The target is an NAD-dependent epimerase/dehydratase from Halobacillus yeomjeoni, possibly a single domain of it. Its site is a helix bearing acidic and hydrophobic side chains, together with the surrounding loops.

Target sequence: MLVTVKPCFHWIGYHICSALLQEGVHVVGIDRMENCLSDELYMYIGRNSNFQHFYHIEDKENHIHHNDGEKTVKYDGKNLIIETDQGGWRESIDLPRLYGEWMDIPQTEVETEREFQQWIQHSEAVYIGDFLKSFIPYLLERGNNRDFSFAPVFDNEKEEKNIHATWKNIHFSKPMD

Starting minibinder, 66 residues: MDERLLHFLRRNFNLDEEEQQRALEFVKSGDEEEFIELALANAPGMFVDRDDVAFIYDFWYERINQ

In silico complex, binder last:
Amino acid sequence: MLVTVKPCFHWIGYHICSALLQEGVHVVGIDRMENCLSDELYMYIGRNSNFQHFYHIEDKENHIHHNDGEKTVKYDGKNLIIETDQGGWRESIDLPRLYGEWMDIPQTEVETEREFQQWIQHSEAVYIGDFLKSFIPYLLERGNNRDFSFAPVFDNEKEEKNIHATWKNIHFSKPMD
Amino acid sequence: MDERLLHFLRRNFNLDEEEQQRALEFVKSGDEEEFIELALANAPGMFVDRDDVAFIYDFWYERINQ
Repeated sequence: MLVTVKPCFHWIGYHICSALLQEGVHVVGIDRMENCLSDELYMYIGRNSNFQHFYHIEDKENHIHHNDGEKTVKYDGKNLIIETDQGGWRESIDLPRLYGEWMDIPQTEVETEREFQQWIQHSEAVYIGDFLKSFIPYLLERGNNRDFSFAPVFDNEKEEKNIHATWKNIHFSKPMD
Repeated sequence: MDERLLHFLRRNFNLDEEEQQRALEFVKSGDEEEFIELALANAPGMFVDRDDVAFIYDFWYERINQ
């Protein structure tokens, strides 16, 4: 199975690519690579034998013809859009507020892990890894005759670990100069 | 593009400013072996072998010299 992800080096796209690769899926990533974050993220997955990067979608289309069952996932800044190469069907998935590694620090007032936790609680943000546990199986299932549903399972200890790991990652990765 | 490579070097290797500039010049001049030797000598645990550093060199060489 082949899944195309655009943009693949936005933090949400990157997490989608990483989760797909962990499932043994062949991934084509589309990204213009116009910032320092893209340089860093390319280092983590660019050598994976199941991953291929193109700067522009037309470069992929010039190299690869669409096959039955091929899916494209696009992040448009708000939603995930699933497209198949058959029949022109499209599906838009409304995203909850998400947090996870490589995200931008949400507000300038968030300067500590405690303030980050408060932001998560106030905004009702969901760890992207938990969201993807529902989304990836939905994306990969053939014959999508069901609506996408996401019901987070709350685990305080796991949530504290996710918050800590995320904060450590984004605080260390302060905006590029 | 030079500044992006310098930023990358500061984040991923234990290089002082002079070593960062030398690494940049090795990429610009196509001195792959000199880059690899300098980077391996100063790599944290993330970049642990020559093939990893060669991949880094190839990635940046193409982007700086195009």

All structures and binding effects here are predicted by computation, and none is measured.

At the start, binder helices 1 and 4 set arginines against target Asp39 and Glu40, and phenylalanines against target Tyr42 and Met43. Each step mutates the parent, meaning the best design so far. Mutations are always in the binder.

The first step combines Arg11→Leu and Arg63→Tyr, and is computed to be strongly unfavorable. In the parent, these arginines form salt bridges with target Glu40 and Asp39, respectively. The variant has no reliable predicted placement. Losing positive charge beside an acidic patch is a plausible cause, though neither mutation is tested alone.

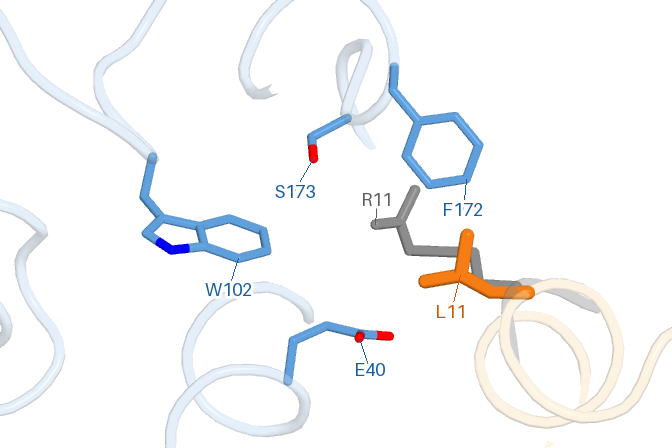
Arg11→Leu overlaid on the parent's pose, with the old side chain gray, the new one orange, and target Glu40, Trp102, Phe172 and Ser173 blue. Each close-up shows one of several predicted models, with close polar atoms joined by dashes; the text goes by what most predictions agree on, which may be fewer bonds.

Phe55→Ile with Arg63→Gln is computed to be strongly unfavorable too. Binder Phe55 lies against target Tyr42, Met43, Gly46 and Arg47. Isoleucine may cover that surface less well, and glutamine cannot form the salt bridge to Asp39, but the variant's position is too uncertain to confirm either explanation.

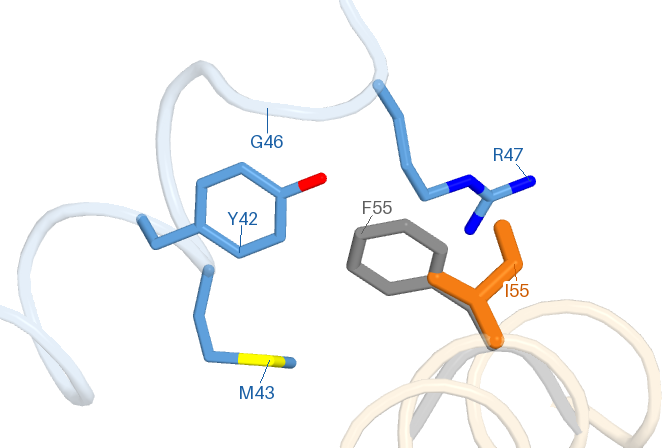
Phe55→Ile overlaid on the parent's pose, beside target Tyr42, Met43, Gly46 and Arg47.

His7→Phe and Asp52→Ile together are computed to be neutral, so the parent stays. The new phenylalanine keeps histidine's contact with target Cys36 but loses Met176, while isoleucine only grazes target Arg47, where aspartate makes a salt bridge. That bridge appears dispensable, unless the two mutations offset each other.

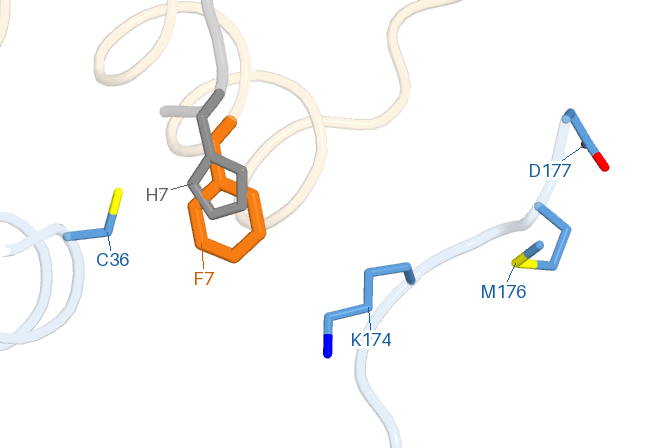
His7→Phe near target Cys36, Lys174, Met176 and Asp177.

On its own, Arg4→Glu is computed to be highly unfavorable. The arginine pairs with target Asp39 and hydrogen-bonds to the backbone of Met33 and Asn35. Glutamate cannot donate those bonds and probably repels Asp39, which would explain why no convincing complex emerges.

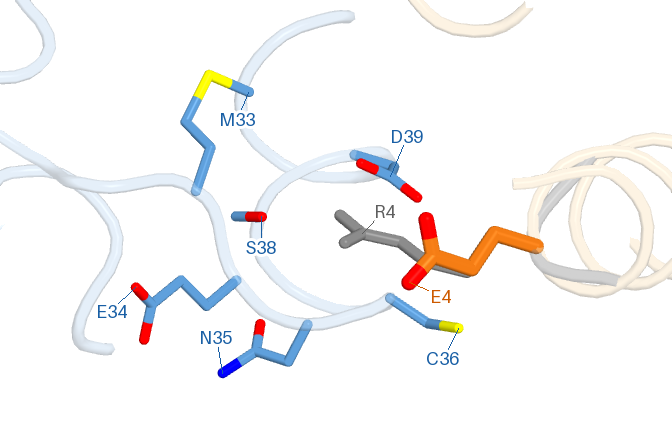
Arg4→Glu overlaid on the parent's pose, near target Met33, Asn35 and Asp39.

The next step makes Arg11→Met, Phe47→Leu and Arg63→Lys, and is computed to be unfavorable by a wide margin. Methionine removes the charge facing target Glu40, lysine shortens the reach toward Asp39, and leucine replaces a ring that only brushes target Met43. Without a dependable model of the variant, the contacts cannot apportion the loss.

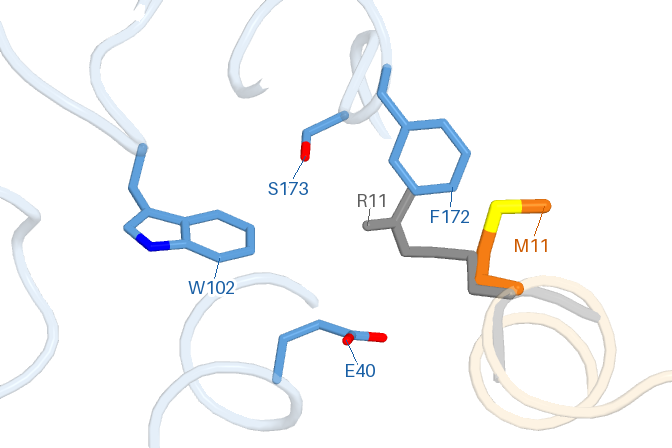
Arg11→Met overlaid on the parent's pose, near target Glu40 and Ser173.

Arg63→Glu alone is computed to be strongly unfavorable. An acid replaces the salt-bridge partner of target Asp39, and the binder's placement becomes uncertain. As at binder position 4, the likely lesson is that this patch tolerates negative charge poorly.

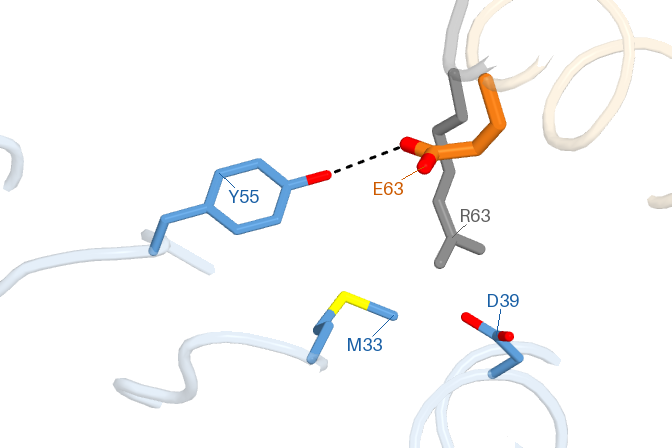
Arg63→Glu with target Met33, Asp39 and Tyr55.

For Asp51→Glu, the effect is computed to be negligible, and the mutation is not kept. Both acids make only marginal contact with target Arg47, so the extra methylene seems to add little.

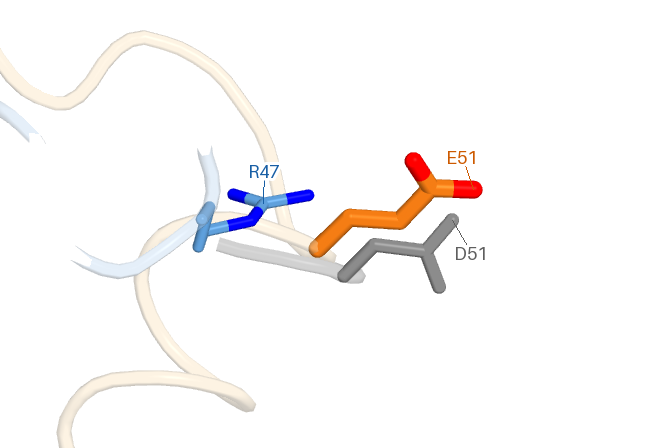
Asp51→Glu beside target Arg47.

Trp60→Lys is computed to be markedly unfavorable. The tryptophan rests against target Asp39, and although lysine could in principle pair with that acid, the variant cannot be placed with confidence. Complementary charge apparently does not replace the packing of an aromatic ring here.

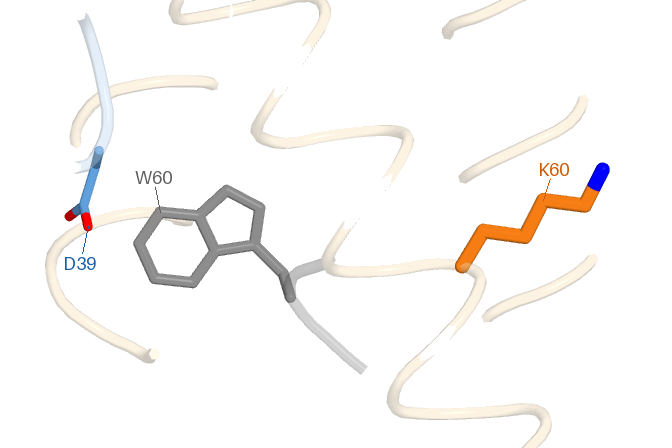
Trp60→Lys overlaid on the parent's pose, beside target Asp39.

Arg11→Lys is computed to be favorable, and the variant becomes the parent. Arginine packs against target Glu40 and forms a salt bridge with it. In this model, lysine keeps the packing without the bridge, and also contacts target Ser173 and hydrogen-bonds to its backbone. The smaller positive group may fit better between the target's helix and loop.

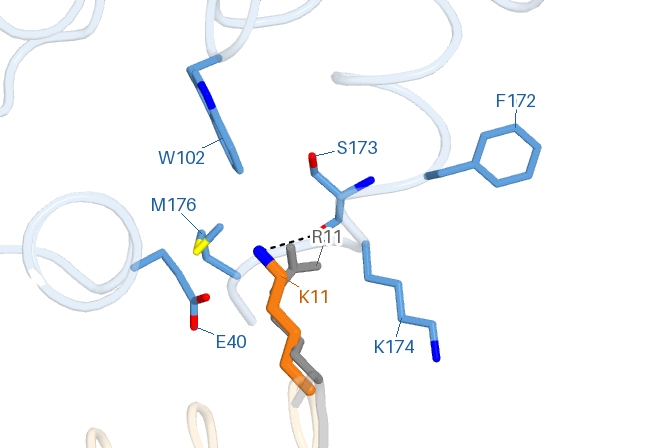
Arg11→Lys among target Glu40, Phe172, Ser173 and Lys174.

Together, Pro44→Ile, Met46→Phe and Val48→Thr are computed to be strongly unfavorable and are discarded. Of these binder loop residues, only Met46 has a steady target contact, with Tyr44. The variant yields no trustworthy arrangement. A bulky ring might crowd the interface, or losing proline might reshape the loop.

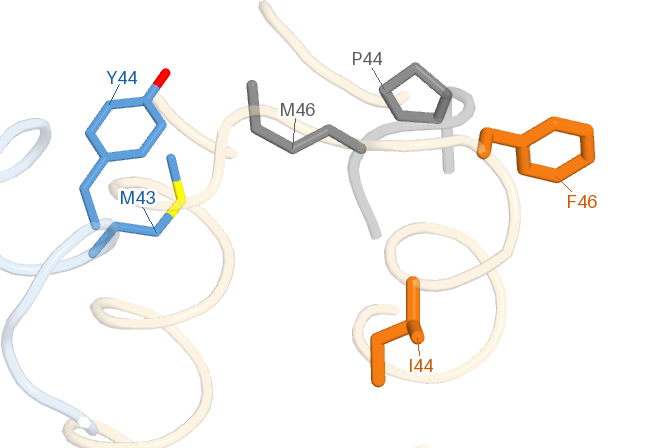
Met46→Phe and Pro44→Ile overlaid on the parent's pose, near target Met43 and Tyr44.

Pairing Arg4→Gln with Phe8→Leu is computed to be highly unfavorable. Glutamine gives up the salt bridge to target Asp39, and leucine removes the ring lying on Glu40 and Met43. Either could loosen binder helix 1, but the predicted complex is too doubtful to say which.

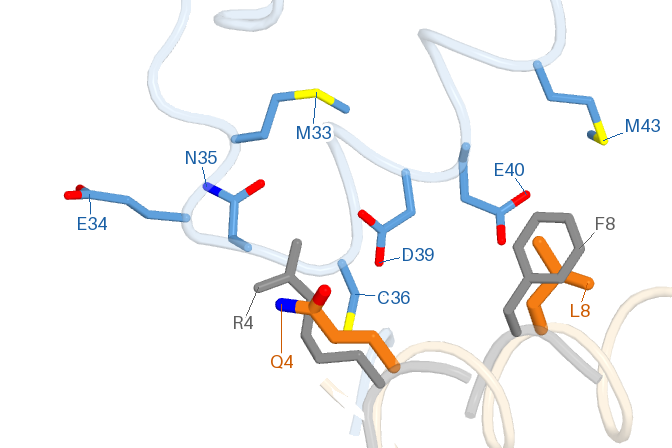
Arg4→Gln and Phe8→Leu overlaid on the parent's pose, near target Asn35, Asp39, Glu40 and Met43.

Phe59→Tyr and Trp60→Tyr are jointly computed to be favorable, and both carry forward. Position 59 retains its packing against target Met33, Asp39 and Tyr42, and position 60 stays against Asp39. Each tyrosine adds a hydrogen bond to Asp39 and a contact with Met43. Elsewhere, binder Arg4 gains contact with target Cys36, while binder Arg63 trades its Asp39 salt bridge for a hydrogen bond to target Tyr55. Tyrosine probably suits this mixed surface by offering a ring to the methionine and a hydroxyl to the acid.

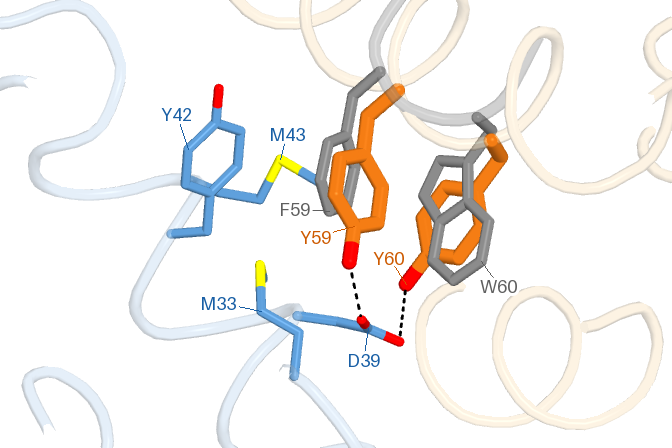
Phe59→Tyr and Trp60→Tyr with target Met33, Asp39, Tyr42 and Met43.

A step combining Asn14→Gly, Phe26→Trp and Met46→Ala is computed to be favorable, and all three enter the parent. Alanine touches target Tyr44 as methionine does, while binder positions 14 and 26 have no consistent target contact before or after. The contacts do not explain the gain.

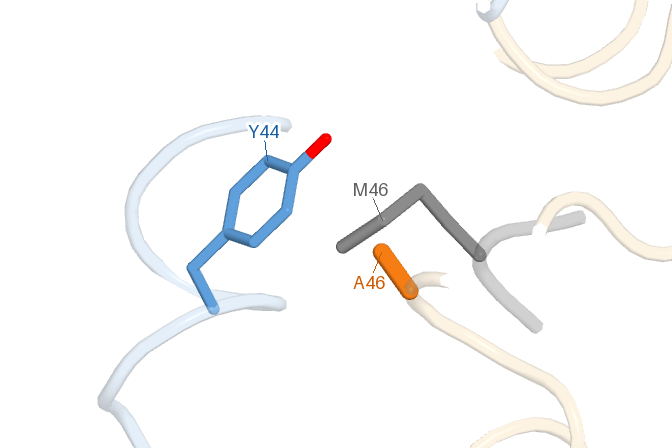
Met46→Ala beside target Tyr44.

Val48→Ser with Asp52→Ser is computed to be favorable, and both are kept. Position 48 makes no lasting contact with the target in either form. Binder Ser52 replaces the salt bridge to target Arg47 with a hydrogen bond, suggesting that a small polar group suffices, although the gain belongs to the pair.

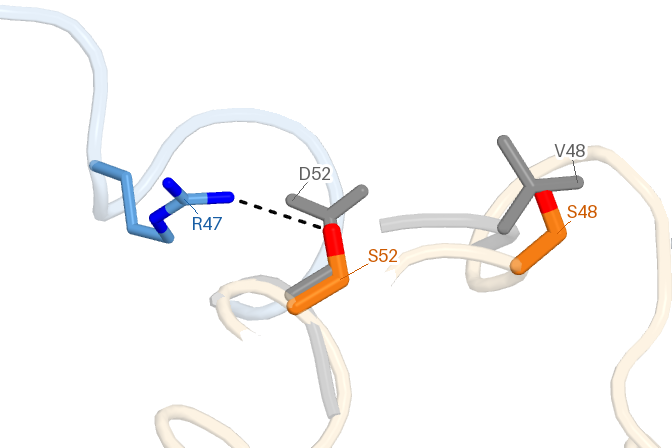
Asp52→Ser and Val48→Ser with target Arg47.

Lys11→Gln plus Tyr59→Ile is computed to be strongly unfavorable, so the parent stands. In this parent, Lys11 does form a salt bridge with target Glu40, which glutamine cannot make. Isoleucine lacks both the ring and the hydroxyl that Tyr59 presents to target Asp39. Either loss could account for the variant's unresolved placement.

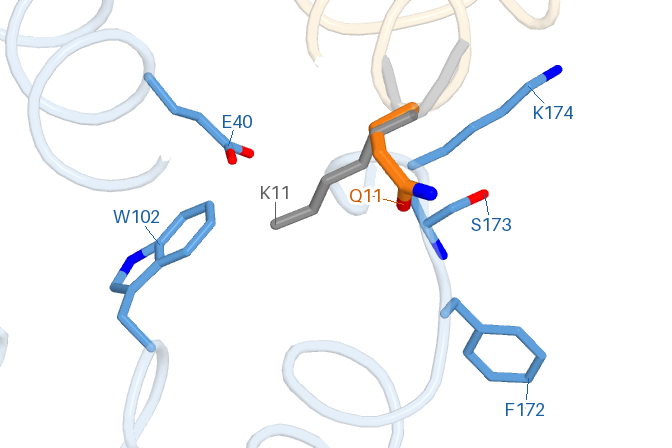
Lys11→Gln overlaid on the parent's pose, near target Glu40 and Ser173.

The best design carries Arg11→Lys, Asn14→Gly, Phe26→Trp, Met46→Ala, Val48→Ser, Asp52→Ser, Phe59→Tyr and Trp60→Tyr. It is computed to be far more favorable than the start, with a confidently modelled interface.

Final sequence: MDERLLHFLRKNFGLDEEEQQRALEWVKSGDEEEFIELALANAPGAFSDRDSVAFIYDYYYERINQ

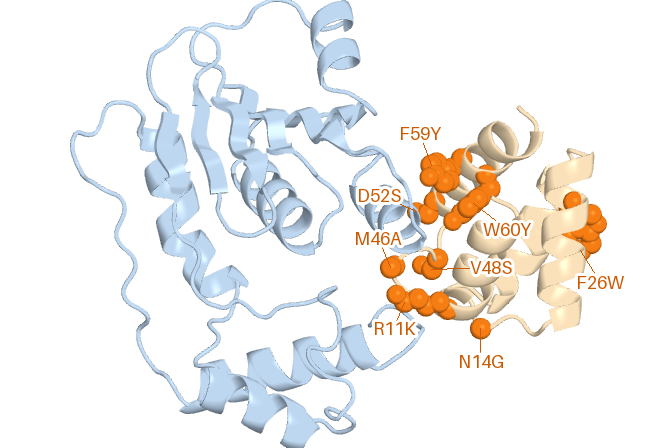
The final complex, with the target pale blue, the binder pale orange and side chains that differ from the start as orange spheres.

The predictions favor a binder that meets target Asp39 and Glu40 with positive charges and hydrogen-bond donors: arginine at position 4, lysine at 11, and tyrosines at 59 and 60. They also favor keeping binder Arg63, although its replacements are tested only before it shifts toward target Tyr55.

Around target Met43, the modelled interface relies on hydrophobic packing from binder Phe8, Phe47, Phe55, Ile56 and the two tyrosines. Small side chains suffice nearby, with binder Ala46 against target Tyr44 and binder Ser52 bonded to target Arg47, which also pairs with binder Asp51 in the final model.

The clearest things to avoid are glutamate at binder position 4 or 63 and lysine at 60. Aliphatic replacements for the rings at 8, 55 and 59, and uncharged residues at 11, also look unfavorable, though that evidence comes only from combined mutations.